Reading side-chain swaps in a minibinder for a Bacillus Rhs core protein

The target is an Rhs core protein from Bacillus, possibly a single domain of it: MDFRKVNIQTNKIGETLATRKEIRAYKKEWGELGIKVNIDKKGAILPANVEAAFDFVNGNIFLKKKPSVINMHHEGFHAEQWLDIGKEQYVNLSRLEREEYVFEQVIKNKHLFDKASIDHSIDYIERLRLKYK

The starting binder is a 72-residue minibinder: MSPELREIIRKVRELFAETEPGSPEWREGYQRLLERYRSGPHFGQMFLLAHKLVEELGASEAIDETGVDLLQ

A model of the two together, with the target as the first chain:
């Protein structure tokens, strides 16, 4: 026997939740690039129907208290694009163009995500494509 | 919490207390908040608070501003 200390947790829709260590590393790494990560510990910032957000005026990420791994990467891909092309060009993209970029990155990096997370990302971009057609 | 963020929160809550979300008066008041704070460090918090209050009141069409990509 060895010590089995890993407790893999999921949210109600089956997405793997980030560990506290992963959240700390995420905040540190993005902070070093000038992207502030705000964790909504008290549920006072994010609307109930909003899992996460990227403020592209300031380059700030907002996450719920117990974010899923996919939600953290989703906002990270927005921040990556914002840093890569700059605020001015990012603002000039349509909402759908910005979300398509994130979806492309999710698929390119699908080995990082559980099946439920990938399935939900596909469903999400399909809903947005219908909304903004 | 910074004094500026506290003031923004007060102004947003005051707007919702004094006007009906989606009304012409509300839209004018919200536009003034945008003009004042859009370029500032607390825009995201202001936008998210306003969106949260609109959602709680069931008036989802009142907010149409860009600047924040929401994961819903």
């Amino acid at each position: 026997m060895d010590f089995r200390k890993v407790n893999i947790q999921t949210n109600k829709i089956g997405e793997t939740l980030a560990t506290r260590k992963e959240i700390r590393a995420y905040k540190k790494e993005w902070g070093e690039l000038g992207i502030k990560v705000n964790i909504d510990k008290k549920g006072a910032i994010l609307p109930a129907n909003v899992e996460a957000a990227f403020d592209f005026v300031n380059g700030n990420i907002f996450l719920k208290k117990k974010p899923s791994v996919i939600n953290m990467h989703h906002e990270g891909f927005h921040a990556e694009q914002w840093l890569d092309i700059g605020k001015e060009q990012y603002v000039n993209l349509s909402r759908l163009e910005r979300e398509e970029y994130v979806f492309e990155q999710v698929i390119k990096n699908k080995h990082l995500f559980d099946k439920a997370s990938i399935d939900h990302s596909i469903d999400y971009i399909e809903r947005l494509r219908l909304k903004y057609k | 919490m910074s004094p500026e963020l506290r003031e923004i929160i007060r102004k947003v809550r005051e707007l919702f207390a004094e006007t009906e979300p989606g009304s012409p008066e509300w839209r004018e008041g919200y536009q003034r908040l945008l003009e004042r704070y859009r370029s500032g460090p607390h825009f995201g918090q202001m936008f998210l608070l306003a969106h949260k209050l609109v959602e709680e009141l069931g008036a989802s069409e009142a907010i149409d501003e860009t600047g924040v990509d929401l994961l819903q």

The site centres on a target strand, E51 to D55, which pairs with a short strand near the binder's C-terminus. Target R95 and R98 supply positive charge nearby, while the binder's third helix rests on a hydrophobic patch of target I45, L46 and F62. All structures and binding changes here are computed predictions, not measurements. Each variant is compared with the baseline, the best design so far.

What happens to binding when the binder carries Q45I+L48F? It probably deteriorates sharply. In the third helix, Q45 lies against target F62, and L48 covers the hydrophobic patch. Both swaps add nonpolar bulk, yet the variant has no reliable placement, so shape may matter more than greasiness.

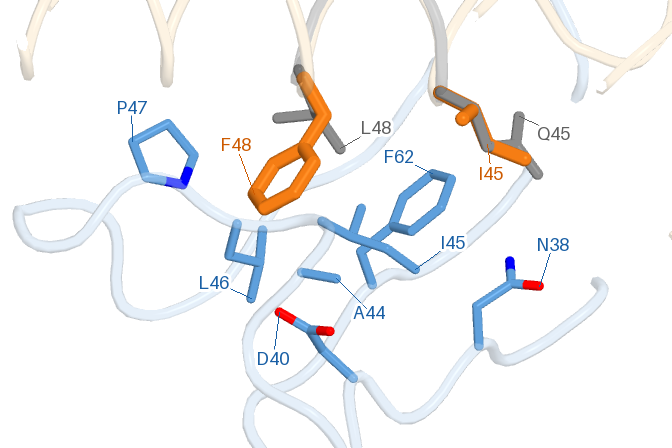
Q45I+L48F laid onto the earlier pose near target I45, L46 and F62, with old side chains gray, new ones orange and target residues blue. The close-ups each come from a single predicted structure, whose polar contacts are dashed; a bond that most other predictions lack is treated as absent in the text.

Does K52R+V68T hurt binding? Yes, the prediction is that it hurts badly. Binder K52 hydrogen-bonds to the backbone of target G43 and L46, and strand residue V68 touches target D55. Both swaps look conservative, but no dependable complex emerges to show which is responsible.

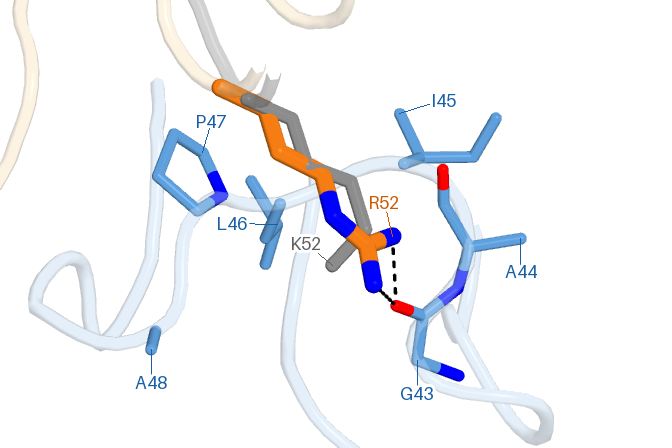
K52R beside the target stretch from G43 to A48.

Does the G44F+D64S variant still hold onto the target as well as before? Yes, it is predicted to hold far better, and it becomes the baseline. Binder G44 offered only a backbone hydrogen bond to target D55, whereas F44 sets a ring against target I45, L46, A53 and F62. In the fourth helix, D64 had no steady partner, while S64 touches target S94 and makes a backbone hydrogen bond to target R98.

The pose also shifts: binder R38 engages target V57 and N58, while binder G40, F43 and Q45 give up earlier contacts. Covering the hydrophobic patch plausibly helps, but neither swap can take the credit alone.

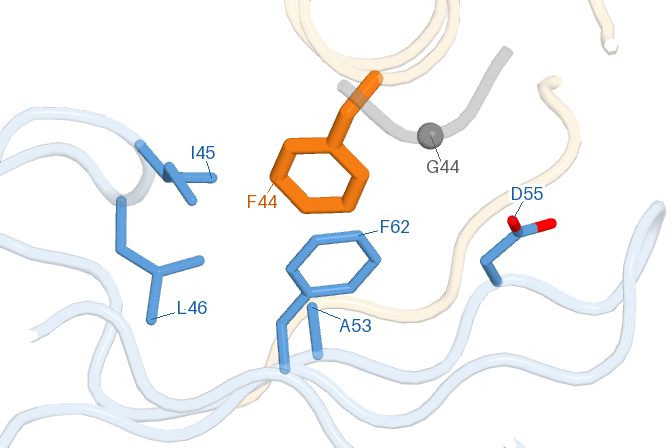
G44F with target I45, L46, A53, D55 and F62.

Does L34Y+D69P make the binder stick better? No, predicted binding is far worse, with no convincing pose. L34, in the second helix, touches target V57. Strand residue D69 pairs its backbone with target F54, hydrogen-bonds to target Y90 and forms salt bridges with target R95 and R98. Proline lacks both the charge and the backbone NH, a likely cost, though the larger tyrosine may contribute.

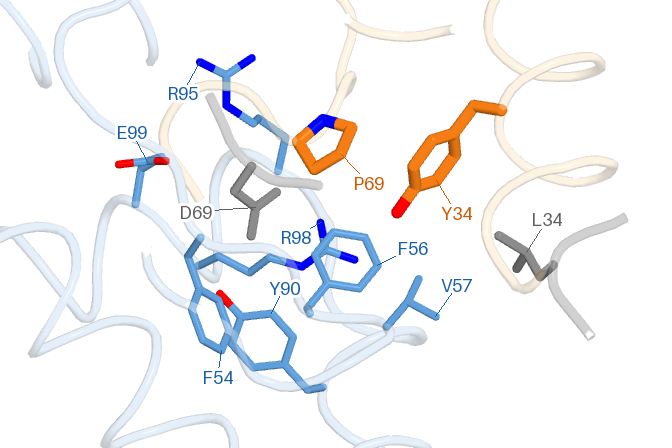
L34Y+D69P with target F54, V57, Y90, R95 and R98.

How does binding respond to L48R+D69E? It probably falls steeply. Binder L48, now resting on target P47, becomes charged, while position 69 keeps its charge but grows by one carbon. The longer acid may fit the target's arginines poorly, but without a settled pose the two effects cannot be separated.

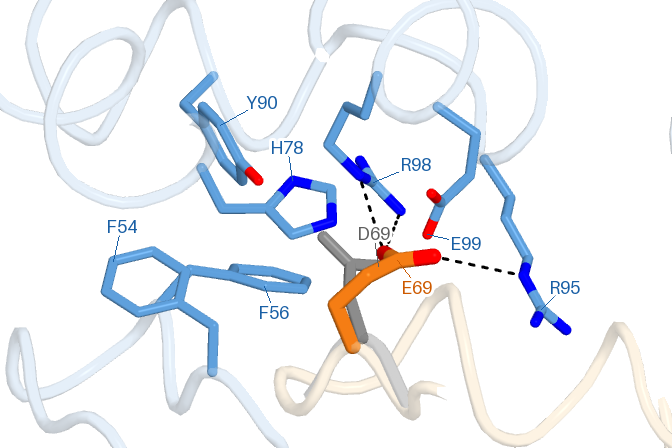
D69E among target F54, Y90, R95, R98 and E99.

Does L48F+L71P harm binding? Yes, severely in the prediction, which finds no trustworthy arrangement. Binder L71 makes backbone hydrogen bonds with target E51 and A52 and nestles against target N71, H74 and Y124. Proline would be expected to disrupt that strand pairing, although L48F, now seen in two losing variants, may share the blame.

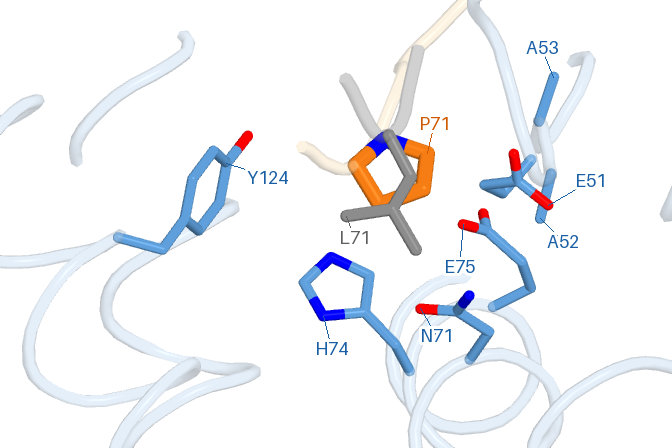
L71P with target E51, A52, N71, H74 and Y124.

Does the G67V variant hold on as well as the baseline? No, it is predicted to hold far less well, and its placement becomes uncertain. Binder G67, in the loop before the strand, forms a backbone hydrogen bond with target F56. This close approach may need glycine's small size or its unusual backbone angles.

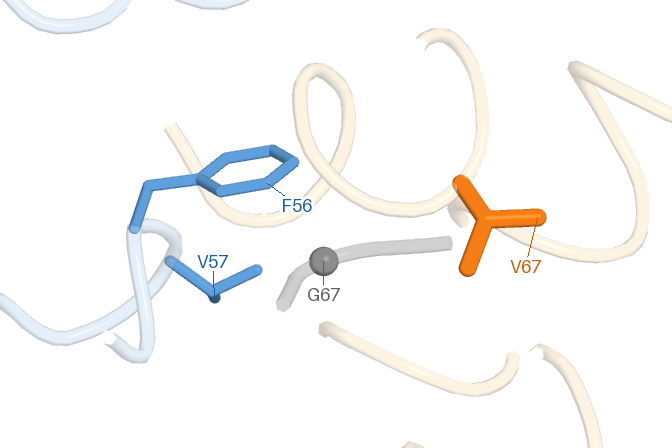
G67V laid onto the earlier pose beside target F56 and V57.

Would V68F+L71V improve the grip? No, it makes predicted binding worse. Binder V68 only grazes the target, whereas F68 lies against target F54, D55 and F62. V71 keeps the strand pairing but no longer reaches target N71 or Y124, and binder F47 loses its contacts with target D55 and V57. New packing in one place does not guarantee a net gain.

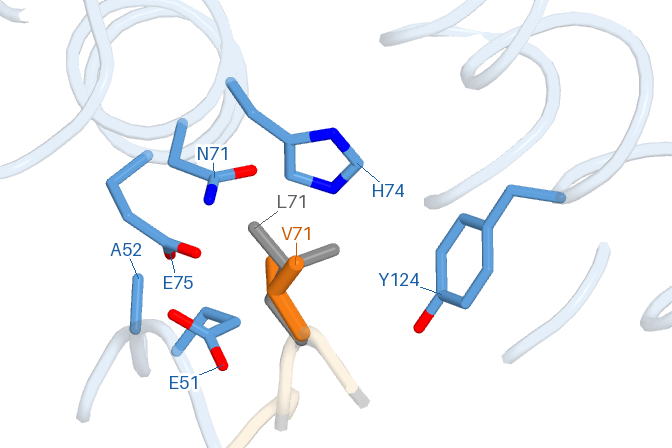
The L71V swap of this pair, with target A52, N71, H74 and Y124.

What happens with L71V alone? Binding probably deteriorates greatly. Again the backbone bonds survive while the shorter side chain loses target N71 and Y124, suggesting that leucine's reach matters. Since the previous variant suffers less, V68F seems to offer some compensation.

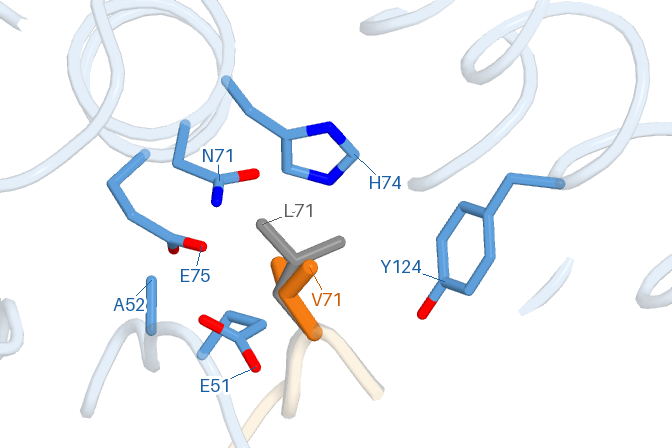
L71V with target E51, A52, N71, H74 and Y124.

Does V68N+L71W hurt binding? Yes, a large loss is predicted, and no clear pose remains. Asparagine makes a lightly touching strand position polar, and tryptophan may be too big for the space beside target H74 and Y124. Either could be at fault.

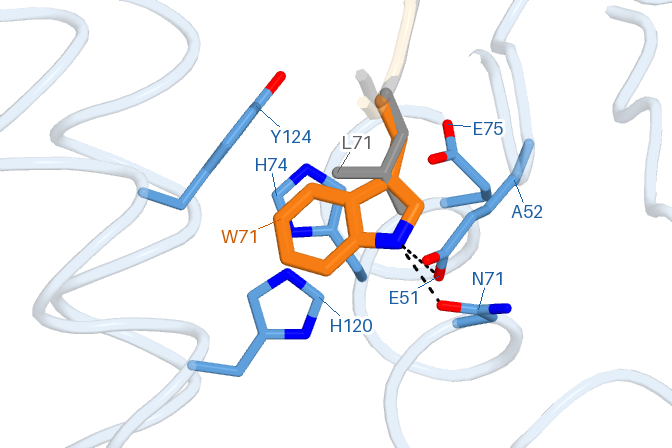
L71W near target N71, H74, H120 and Y124.

Does the S64T variant keep its hold? No, its predicted hold is much weaker. T64 still touches target S94 but loses the backbone hydrogen bond to target R98, and binder S60 parts from target Y132. The added methyl group may nudge the fourth helix out of position.

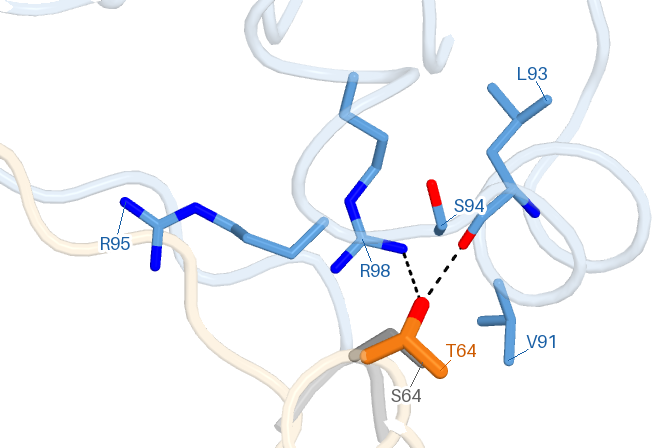
S64T beside target S94, R95 and R98.

Does F44L+S60L make the binder stick better? Yes, predicted binding improves greatly, and both swaps enter the baseline. L44 keeps target F62 but covers less of the patch than F44 did. In the fourth helix, S60 touched only target Y132, while L60 also lies along target K131, whose long hydrocarbon stem suits leucine. Binder F43 gains target D55 as well. The share owed to each swap is unknown.

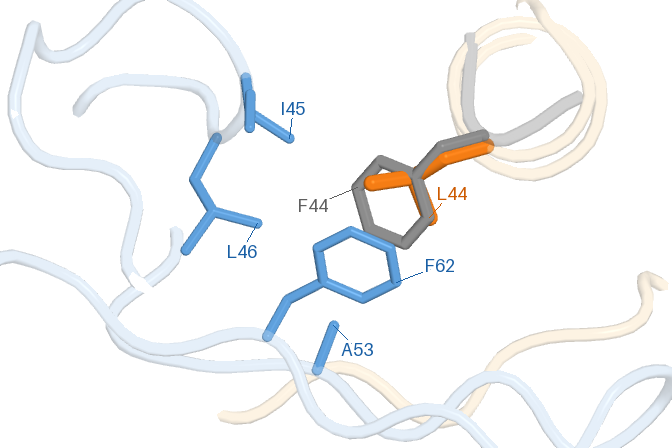
F44L with target I45, L46, A53 and F62.

What does L70V do to binding? It probably weakens it drastically, leaving no reliable pose. Binder L70 rests on target V50, and its backbone hydrogen-bonds to target R95 and Y124. Valine usually suits a strand, and these contacts do not explain so large a loss.

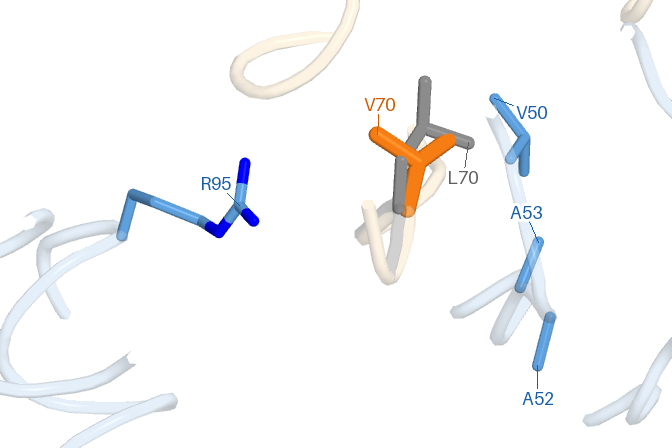
L70V with target V50, A52, A53 and R95.

Is V68I+D69S harmful to binding? Yes, very much so in the prediction, and the binder finds no definite position. Isoleucine slightly enlarges a marginal side chain, while serine cannot form the salt bridges to target R95 and R98. The missing charge is the likelier cause, though it is not isolated.

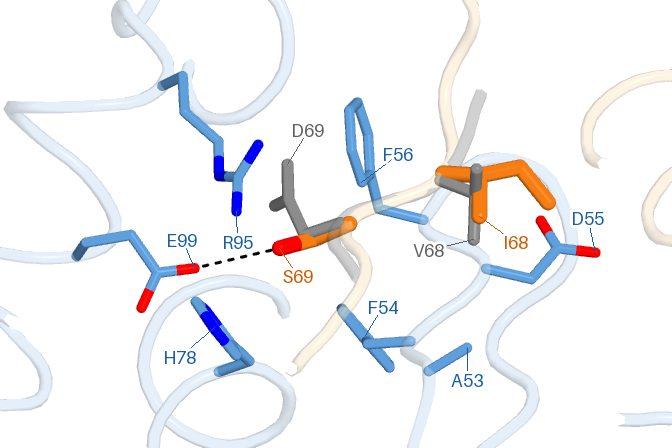
V68I+D69S with target F54, D55, F56, H78 and R95.

Does the F43L+L71K variant hold on as well as before? No, it is expected to hold far less well. The third helix loses a ring that lay against target D55 and F62, and lysine brings a charge where binder L71 was packed. With no credible complex to inspect, both remain suspects.

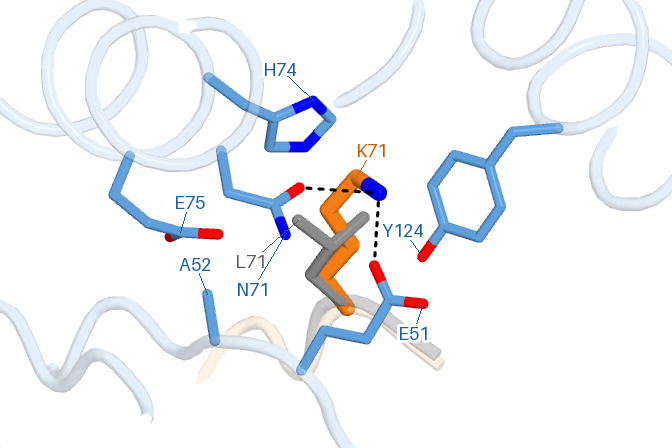
L71K among target E51, H74, E75 and Y124.

Would I63W+G67V strengthen binding? No, predicted binding is far worse and the pose is unresolved. Binder I63, in the fourth helix, sits against target R95 and Y132, where tryptophan might be crowded. But G67V was damaging alone, so this says little about position 63.

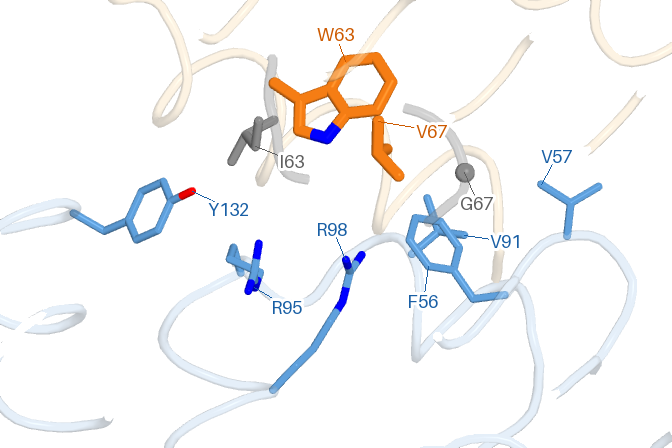
I63W+G67V laid onto the earlier pose near target F56, V57, R95 and Y132.

What happens when the binder carries F47Q? Binding probably improves, and this becomes the baseline. In the third helix, F47 lay against target D55 and V57, whereas Q47 hydrogen-bonds to that aspartate. An amide is plausibly a better neighbour for a carboxylate than a nonpolar ring is. Meanwhile binder F43 trades target F62 for V57, and binder S64 leaves target S94 and bonds to target R98 through its side chain instead of its backbone.

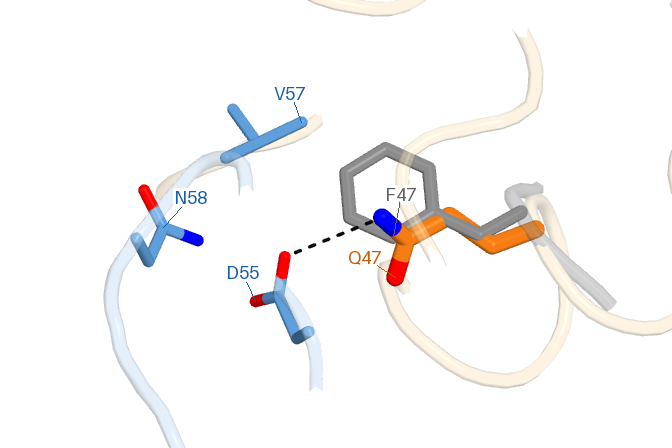
F47Q beside target D55, V57 and N58.

Does R27K+L70V hurt binding? No, predicted binding is essentially unchanged, and the baseline stays. Position 27, in the second helix, has no steady target contact with either side chain. V70 keeps leucine's contacts with target V50, R95 and Y124. L70V was costly earlier, so its effect appears to depend on the rest of the binder.

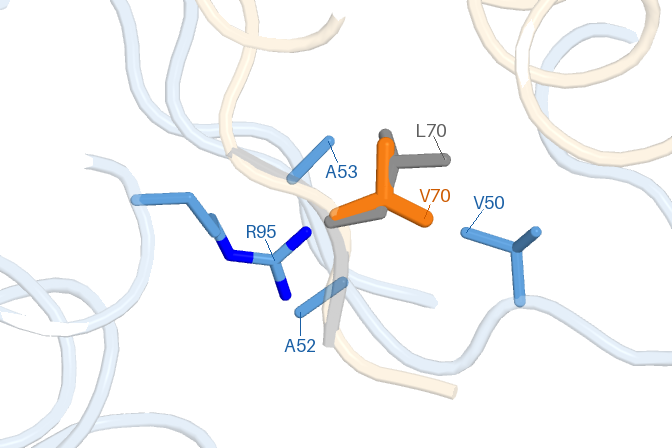
The L70V swap of R27K+L70V, with target V50, A52, A53 and R95.

Does the L60D+L70V variant still hold on as well? Yes, about as well in the prediction, so it does not replace the baseline. V70 again keeps its contacts, D60 retains target Y132 but not K131, and binder D69 loses its salt bridge to target R95. Leucine at 60 therefore seems dispensable in this setting.

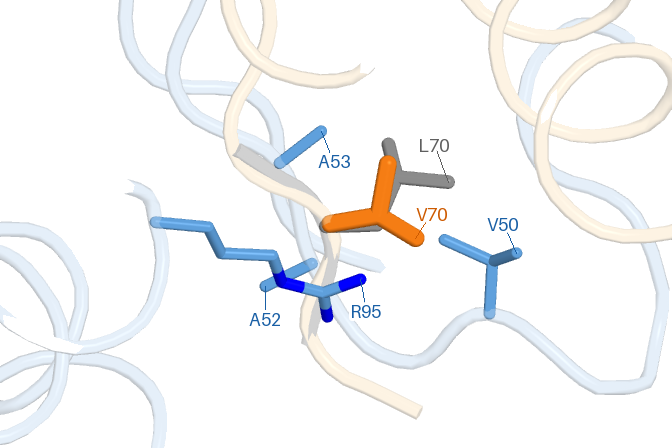
The L70V swap of L60D+L70V, with target V50, A52, A53 and R95.

The best design overall carries G44L+F47Q+S60L+D64S. It has a confidently modelled interface and is predicted to bind far better than the start: MSPELREIIRKVRELFAETEPGSPEWREGYQRLLERYRSGPHFLQMQLLAHKLVEELGALEAISETGVDLLQ

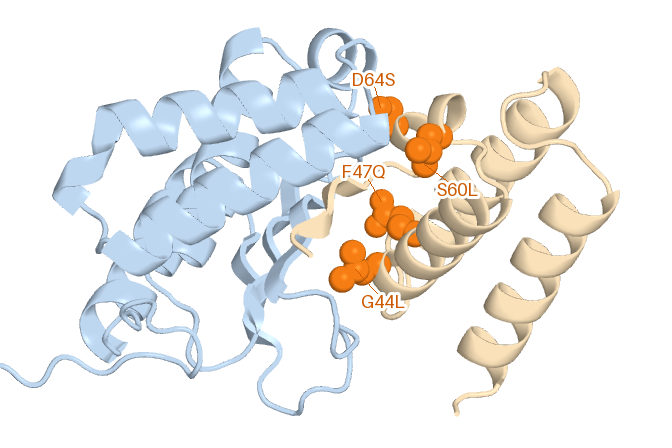
The whole final complex, with the target pale blue, the binder pale orange and side chains that differ from the start as orange spheres.

The predictions favor a binder that pairs with the target's strand through glycine at 67, aspartate at 69 facing target R95 and R98, and leucine at 71 reaching target H74 and Y124. Leucine is the safer choice at 70, although valine is tolerated in the variants carrying Q47. Around this core, they favor a hydrophobic residue at 44 against target F62, a hydrogen-bonding glutamine at 47 for target D55, and a small serine at 64 beside target R98. Binder R38 and F43 flank target V57, while binder I63 and the more tolerant position 60 meet target Y132.

The clearest things to avoid are valine at 67 or 71 and threonine at 64, each predicted to be costly alone. Replacing binder D69 or L48, or putting proline, tryptophan or lysine at 71, also looks unfavorable, though that evidence comes only from paired swaps.